Side-chain replacements in a nanobody against a retrotransposon gag domain-containing protein

The target was a retrotransposon gag domain-containing protein from Acereae, possibly a single domain of it.

Target sequence: MQTEVPEFQGSLQLEEFLEWVGIVEKILEFKKVPEREKVALVSTRLRGRAAAWWQQLKLTRNRSGKPKIFDWEKMKGKLHAEFLPHNFQRLMYQRLQNL

Starting nanobody, numbered sequentially: EVQLQASGGGLVQAGGSLRLSCAASGRTSSTYAMAWFRQAPGKEREFVTAIRLFVNSTSYTDSVKGRFTISRDNAKNTVYLEMNSLKPEDTAVYYCATKQSVNGGWGPNPSDYDYWGQGTQVTVSS

This is the structural model for those sequences.
């Protein structure tokens, strides 16, 4: 059984991003990671554009005097804002209307 | 870093069977997918099959569907390729490969795979 989060380099593909987030949450639960360690653990698996984006976000927040992000739900929100397609909610409503 | 050792090749008559193994060592606990490729003399390396390791879903090239089966043994960090109803056109060096990232999918493009084994020869005689 795979026990560590796979790498994520950034994606505009909805399915890739959602799959990766699902894997992250399964691993964090399986390993019973304490809340204050989750963000650090997940950040070690970011590569390429995703890593650069996360480092810049941390730097920008620090320079603005904002608190560090320690909880997974907040990190997940930032990941969604950066990597989830902007039209995702519209696509979801369109599919529900066609049921 | 992942190291891969493919084994189990050999000479077999058409219609026969072989089982290939790909043993992985090193940092294997975060590997997203493993695949088998093959290369016949004078041809480009081609996709055979792959498995996603977090959910055990599989994919096969059309020419091997129903004859080849990919499977895994998590305890040994090993992926297998069971090849049945072998044909002379299956003759090739078979390579295993791993992909560490979810990005780019887990499909037929060799450039999407990060680490490669040395390969094992499969020869199917008429």
């Amino acid at each position: 059984m795979q026990t560590e989060v796979p790498e994520f380099q950034g994606s505009l593909q909805l399915e890739e991003f959602l799959e990766w987030v699902g894997i992250v949450e399964k691993i964090l639960e399986f390993k019973k990671v304490p809340e204050r360690e989750k963000v650090a653990l997940v950040s070690t698996r970011l590569r390429g554009r995703a890593a650069a984006w996360w480092q810049q976000l941390k730097l920008t927040r620090n320079r603005s005097g904002k608190p560090k992000i320690f909880d997974w739900e907040k990190m997940k929100g930032k990941l969604h804002a950066e990597f989830l397609p902007h039209n995702f909610q519209r696509l979801m409503y369109q599919r529900l209307q066609n049921l | 870093e992942v190291q891969l050792q493919a084994s189990g090749g050999g000479l077999v008559q058409a219609g026969g069977s072989l089982r290939l193994s790909c043993a992985a060592s090193g940092r294997t606990s975060s590997t997203y997918a493993m695949a088998w490729f093959r290369q016949a003399p004078g041809k480009e390396r081609e996709f055979v099959t792959a498995i996603r390791l977090f959910v055990n879903s599989t994919s096969y090239t059309d020419s091997v569907k129903g004859r080849f089966t990919i499977s895994r043994d998590n305890a040994k960090n090993t992926v297998y390729l069971e090849m049945n109803s072998l044909k002379p056109e299956d003759t090739a060096v078979y390579y295993c490969a791993t992909k560490q990232s979810v990005n780019g999918g887990w499909g037929p493009n060799p450039s999407d795979y990060d680490y490669w084994g040395q390969g094992t020869q499969v020869t199917v005689s008429s």

No binding was measured; all structures and effects described here are predictions.

1. F54S was expected to weaken binding greatly. In the binder's CDR2, F54 had rested against target Q2, P6, I23 and I27, whereas the serine candidate could not be placed reliably on the target. A small polar side chain probably could not cover this largely hydrophobic patch.

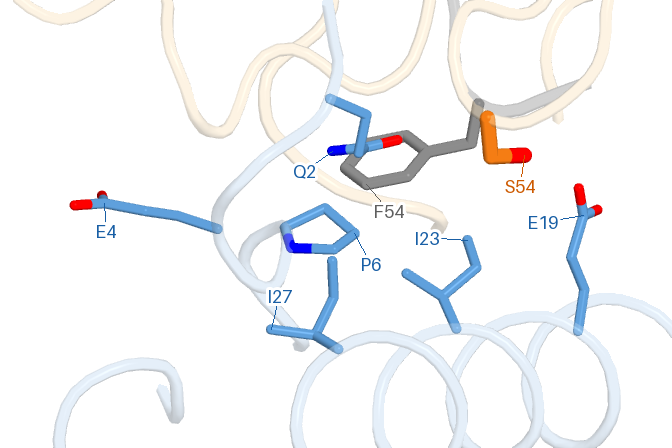
Binder F54S near target Q2, P6, I23 and I27, with the old side chain gray, the new one orange and target residues blue. Throughout, dashed lines are the polar contacts of just the one model drawn; the description keeps to bonds found in a majority of the models.

2. With V102Y, the predicted association deteriorated sharply. V102 in CDR3 had touched target P6 and W20 and formed a backbone-to-backbone hydrogen bond with target E7. No dependable binding mode emerged with tyrosine, whose ring may have been too bulky to allow that pairing.

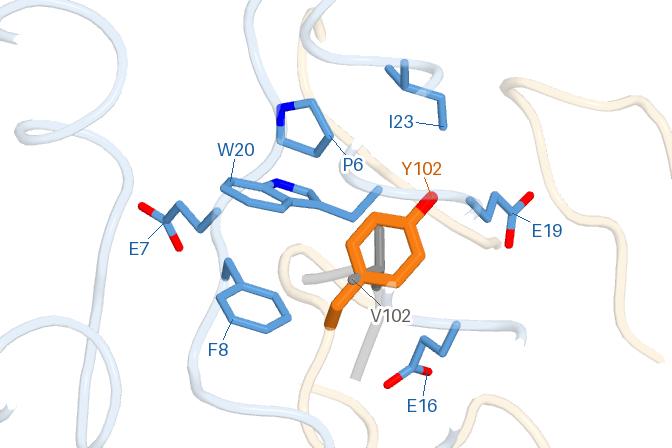
Binder V102Y among target P6, E7, F8 and W20.

3. F54L yielded a far looser predicted binder than the incumbent, still the starting design. Leucine retained hydrophobic character, yet the candidate's position became uncertain. This suggested that the patch around target P6, I23 and I27 required the size or flat shape of phenylalanine as well.

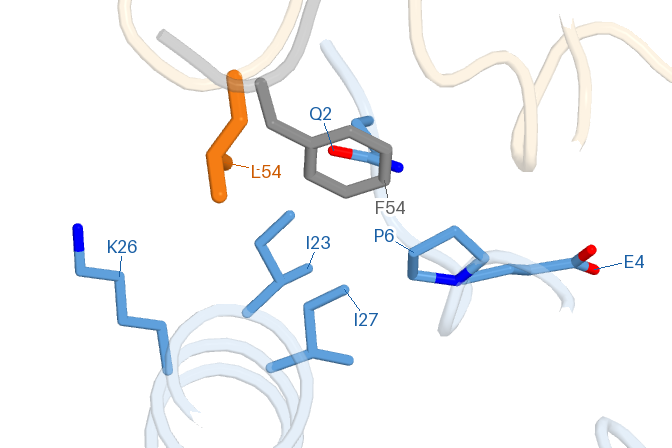
Binder F54L beside target Q2, P6, I23 and I27.

4. The predicted effect of L53T was much weaker binding. L53 in CDR2 had leaned against target Q2, and the candidate lacked a well-defined complex. The shorter, β-branched threonine may have failed to reach the glutamine, although that contact hardly explained so large a loss.

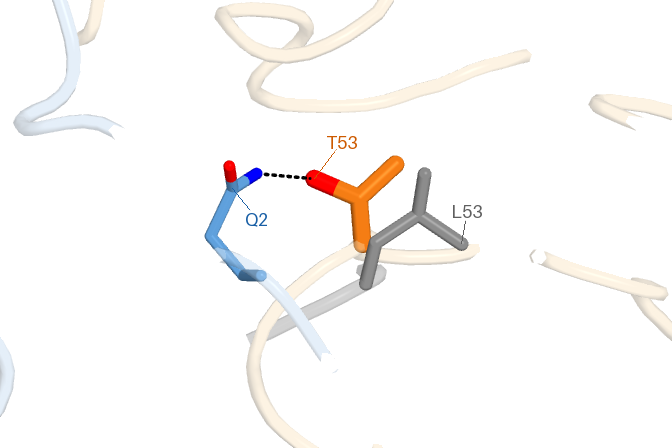
Binder L53T next to target Q2.

5. Q100R+N103Y, placed in the incumbent, shifted predicted binding very unfavorably. In CDR3, Q100 had paired with the backbone of target E7, while N103 had hydrogen-bonded to target E16 and the backbone of target Q9 and G10. No reliable placement remained. Tyrosine may have crowded that target loop, but the candidate did not separate the two replacements.

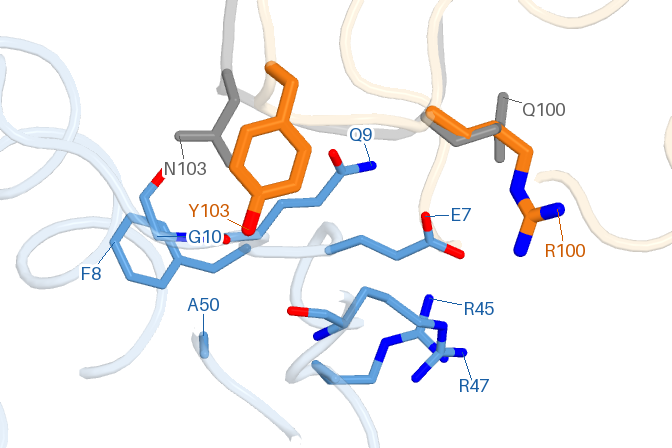
Binder Q100R+N103Y, laid onto the incumbent's pose, near target E7, Q9, G10 and R45.

6. T28H was expected to weaken binding. The backbone of T28 in CDR1 had hydrogen-bonded to target Q2, whereas histidine made no lasting contact. Hydrogen bonds from binder S29 to target T3 and from framework R72 to target Q2 also disappeared, suggesting a disturbed fit along the target's N-terminal segment.

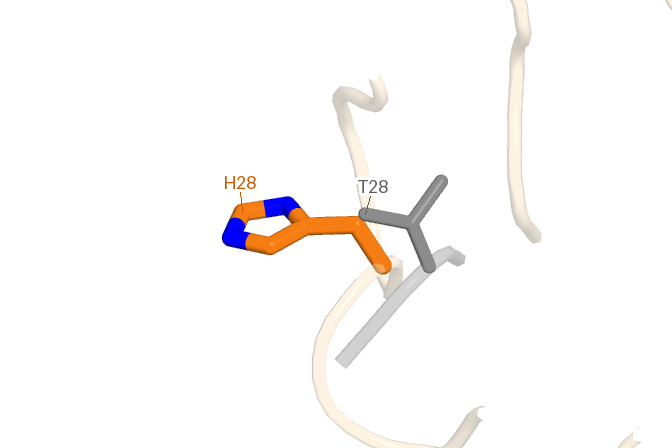
Binder T28H, with no target residue close enough to be drawn.

7. With S29Y, the modelled association deteriorated severely. S29 in CDR1 had lain against target E4, hydrogen-bonding to it and, through its own backbone, to target Q2, T3 and E4. The candidate had no clear docking position, probably because so close an approach left little room for a ring.

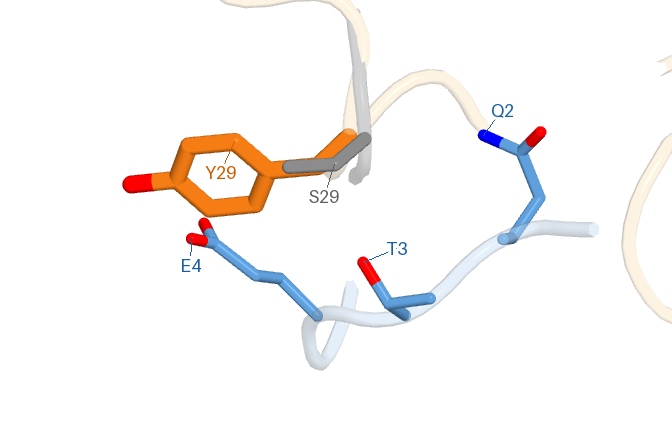
Binder S29Y, laid onto the incumbent's pose, beside target Q2, T3 and E4.

8. Y32Q+S101A yielded a much looser binder in the predictions. Y32 in CDR1 had packed against and hydrogen-bonded to target E19, and S101 in CDR3 had touched target E7. The new contacts could not be established, and loss of either the aromatic side chain or the serine hydroxyl could have been responsible.

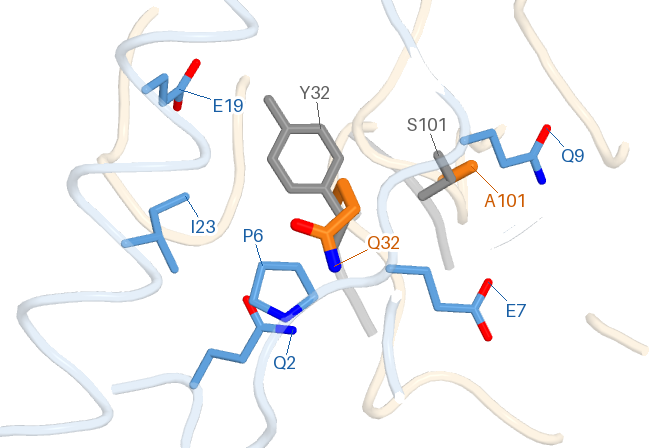
Binder Y32Q+S101A near target P6, E7, E19 and I23.

9. The computed effect of F54Y+N103L was far weaker binding. No trustworthy complex was obtained. Tyrosine added a hydroxyl to the ring facing target I23 and I27, while leucine removed the amide that had bonded to target Q9, G10 and E16. Either mismatch in polarity might have caused the loss.

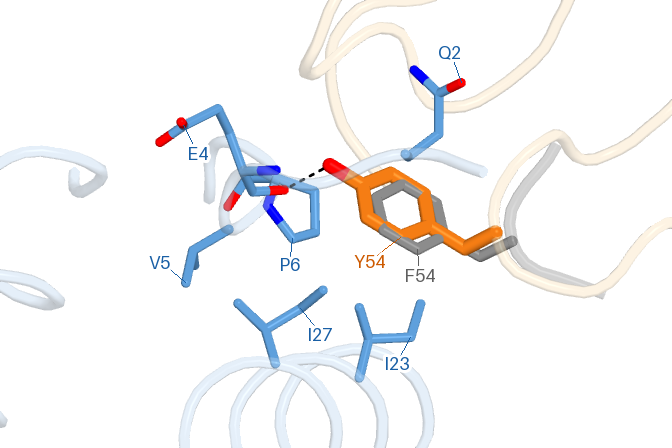
Binder F54Y among target Q2, P6, I23 and I27.

10. V55S shifted predicted binding favorably and was carried forward in a new incumbent. Neither valine nor serine at this CDR2 position contacted the target consistently, although binder V102 gained packing against target F8. A polar residue beside binder F54 may have let the loops settle differently, but local contacts did not explain the gain.

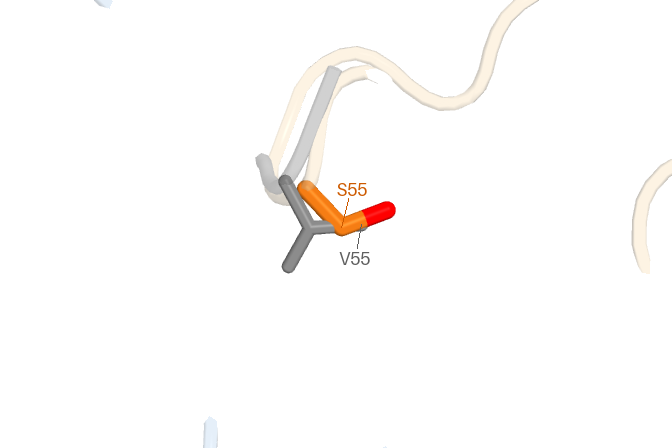
Binder V55S, with no target residue near enough to be shown.

11. S30H+N103H was expected to weaken binding greatly relative to the V55S incumbent. S30 in CDR1 had touched target E4 and hydrogen-bonded to target R45, while binder N103 had engaged the backbone of target Q9 and G10. The candidate's orientation was unresolved; an imidazole ring may have been too large at either site.

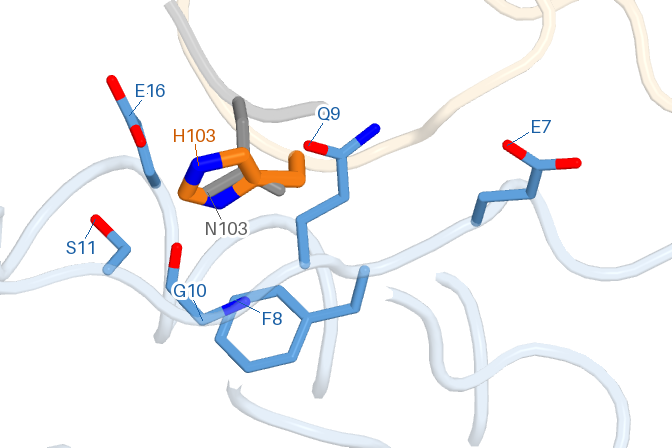
Binder N103H, laid onto the incumbent's pose, near target Q9, G10, S11 and E16.

12. With F54S, now on the V55S background, the predicted association again deteriorated sharply. The ring's packing against target Q2, P6, I23 and I27 gave way to an ill-defined complex. Serine at binder position 55 had apparently not relieved the dependence on phenylalanine.

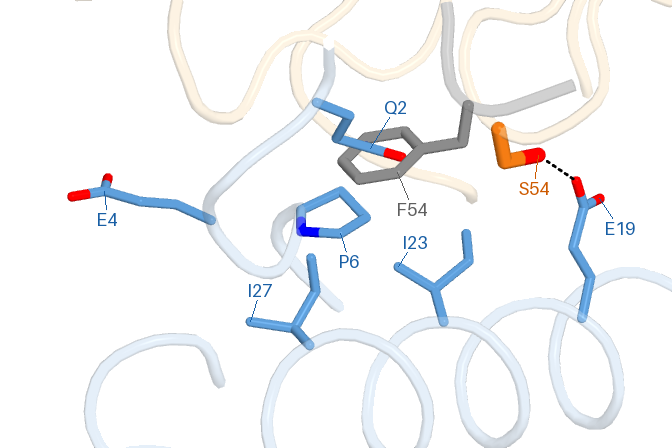
Binder F54S beside target Q2, P6, I23 and I27.

13. Y32D+L53I yielded a far looser predicted binder. Binder Y32 had contacted target E19 and I23, and binder L53 had met target Q2; the candidate could not be positioned with confidence. Aspartate may have been repelled by target E19, although the altered branching of isoleucine could also have contributed.

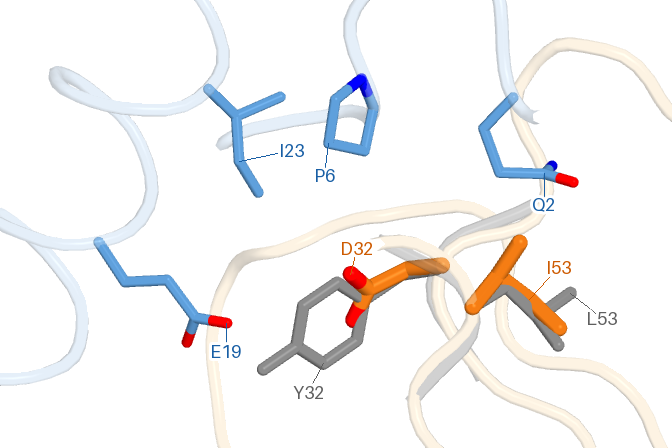
Binder Y32D+L53I, laid onto the incumbent's pose, near target Q2, P6, E19 and I23.

14. The predicted effect of S101E was much weaker binding. Binder S101 had sat against target E7 and Q9, and no settled arrangement was found with glutamate. The longer side chain probably fitted poorly, with repulsion from target E7 a possible further penalty.

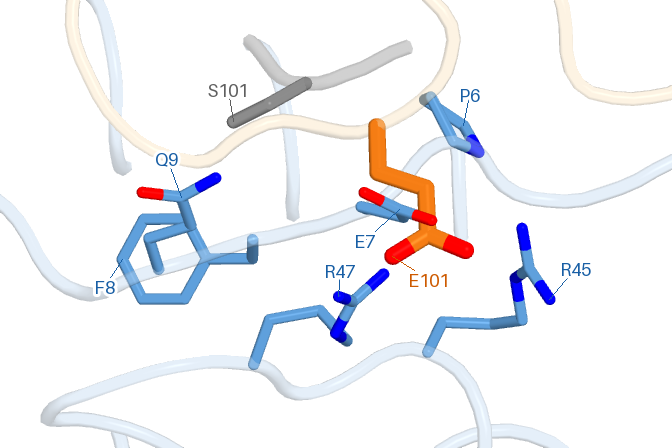
Binder S101E, laid onto the incumbent's pose, beside target E7, F8 and Q9.

15. N103D shifted computed binding favorably and joined V55S in the incumbent. Aspartate kept asparagine's contacts with target Q9 and G10, added a hydrogen bond to the backbone of target S11, and gained packing against target F8 and S11. A compact carboxylate is well suited to accepting hydrogen bonds from successive backbone NH groups, which plausibly outweighed the like charge of nearby target E16.

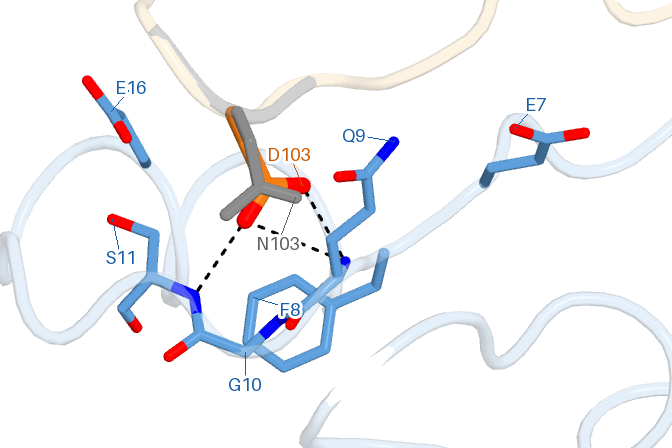
Binder N103D among target F8, Q9, G10, S11 and E16.

16. S101N was expected to weaken binding severely. Serine had fitted against target E7 and Q9, whereas asparagine left the binding mode uncertain. Because this neutral replacement failed as glutamate had, limited space was a likelier common cause than charge.

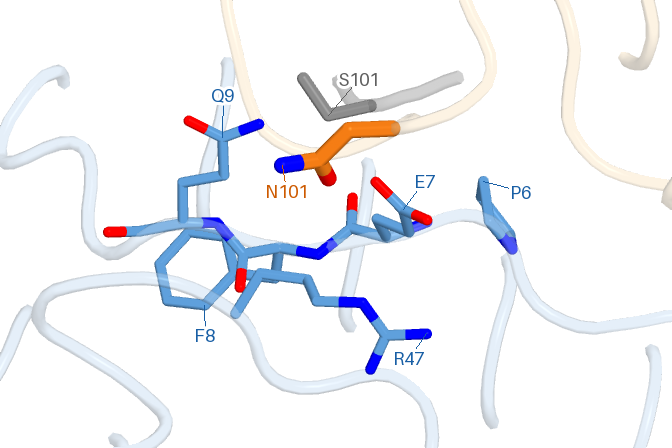
Binder S101N, laid onto the incumbent's pose, near target E7, F8 and Q9.

17. With Q100R+W106A, the predicted association improved, and both replacements were retained. Binder R100 preserved the backbone pairing with target E7 and added packing and a salt bridge to that glutamate. Neither tryptophan nor alanine at CDR3 position 106 touched the target persistently. The charge pair offered a plausible explanation, but neither replacement was tested alone. The result also pointed to tyrosine as the likelier liability in Q100R+N103Y.

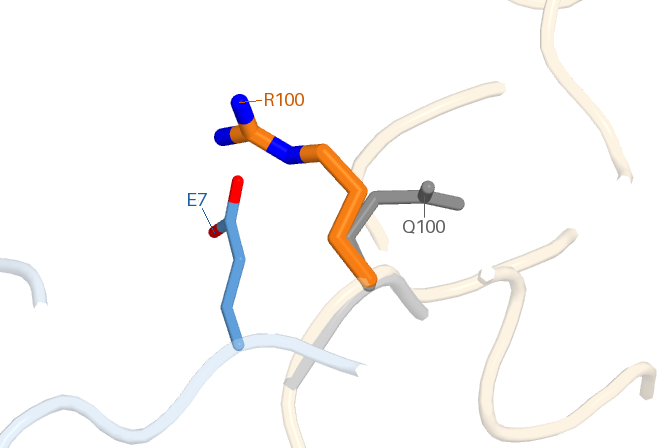
Binder Q100R beside target E7.

The best design overall carried V55S+Q100R+N103D+W106A. It had a confidently modelled interface and was predicted to bind far better than the starting nanobody.

Final sequence: EVQLQASGGGLVQAGGSLRLSCAASGRTSSTYAMAWFRQAPGKEREFVTAIRLFSNSTSYTDSVKGRFTISRDNAKNTVYLEMNSLKPEDTAVYYCATKRSVDGGAGPNPSDYDYWGQGTQVTVSS

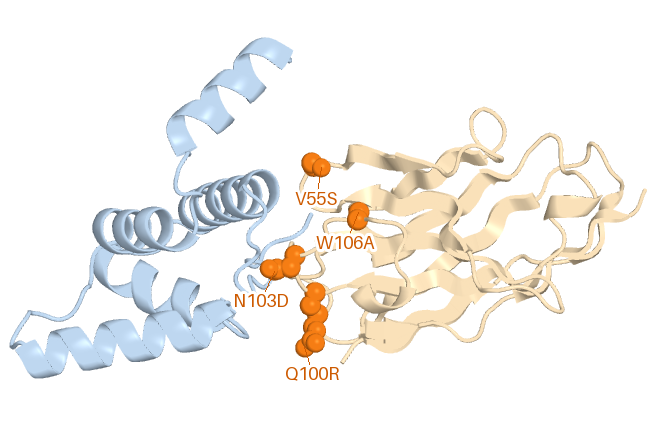
The whole final complex, with the target pale blue, the binder pale orange and side chains differing from the start as orange spheres.

The predictions favored a binder that followed the target's N-terminal loop through backbone hydrogen bonds while covering the adjoining helical surface. Hydrophobic packing called for phenylalanine at binder position 54, against target P6, I23 and I27, and a compact valine at 102, against target P6 and W20. Aspartate was preferred at binder position 103, facing the backbone of target Q9 to S11. Arginine at 100 complemented target E7, though it was favored only in a candidate that also had alanine at 106. Serine was preferred to valine at 55 without contacting the target.

The predictions also favored keeping small serines at binder positions 29 and 101, threonine at 28 and leucine at 53. Support for binder S30 and Y32, which hydrogen-bonded to target R45 and E19 respectively, came only from paired replacements. The changes most clearly disfavored were removing the ring at binder position 54, shortening the side chain at 53, and adding bulk at 29, 101 or 102, where the two chains ran close together.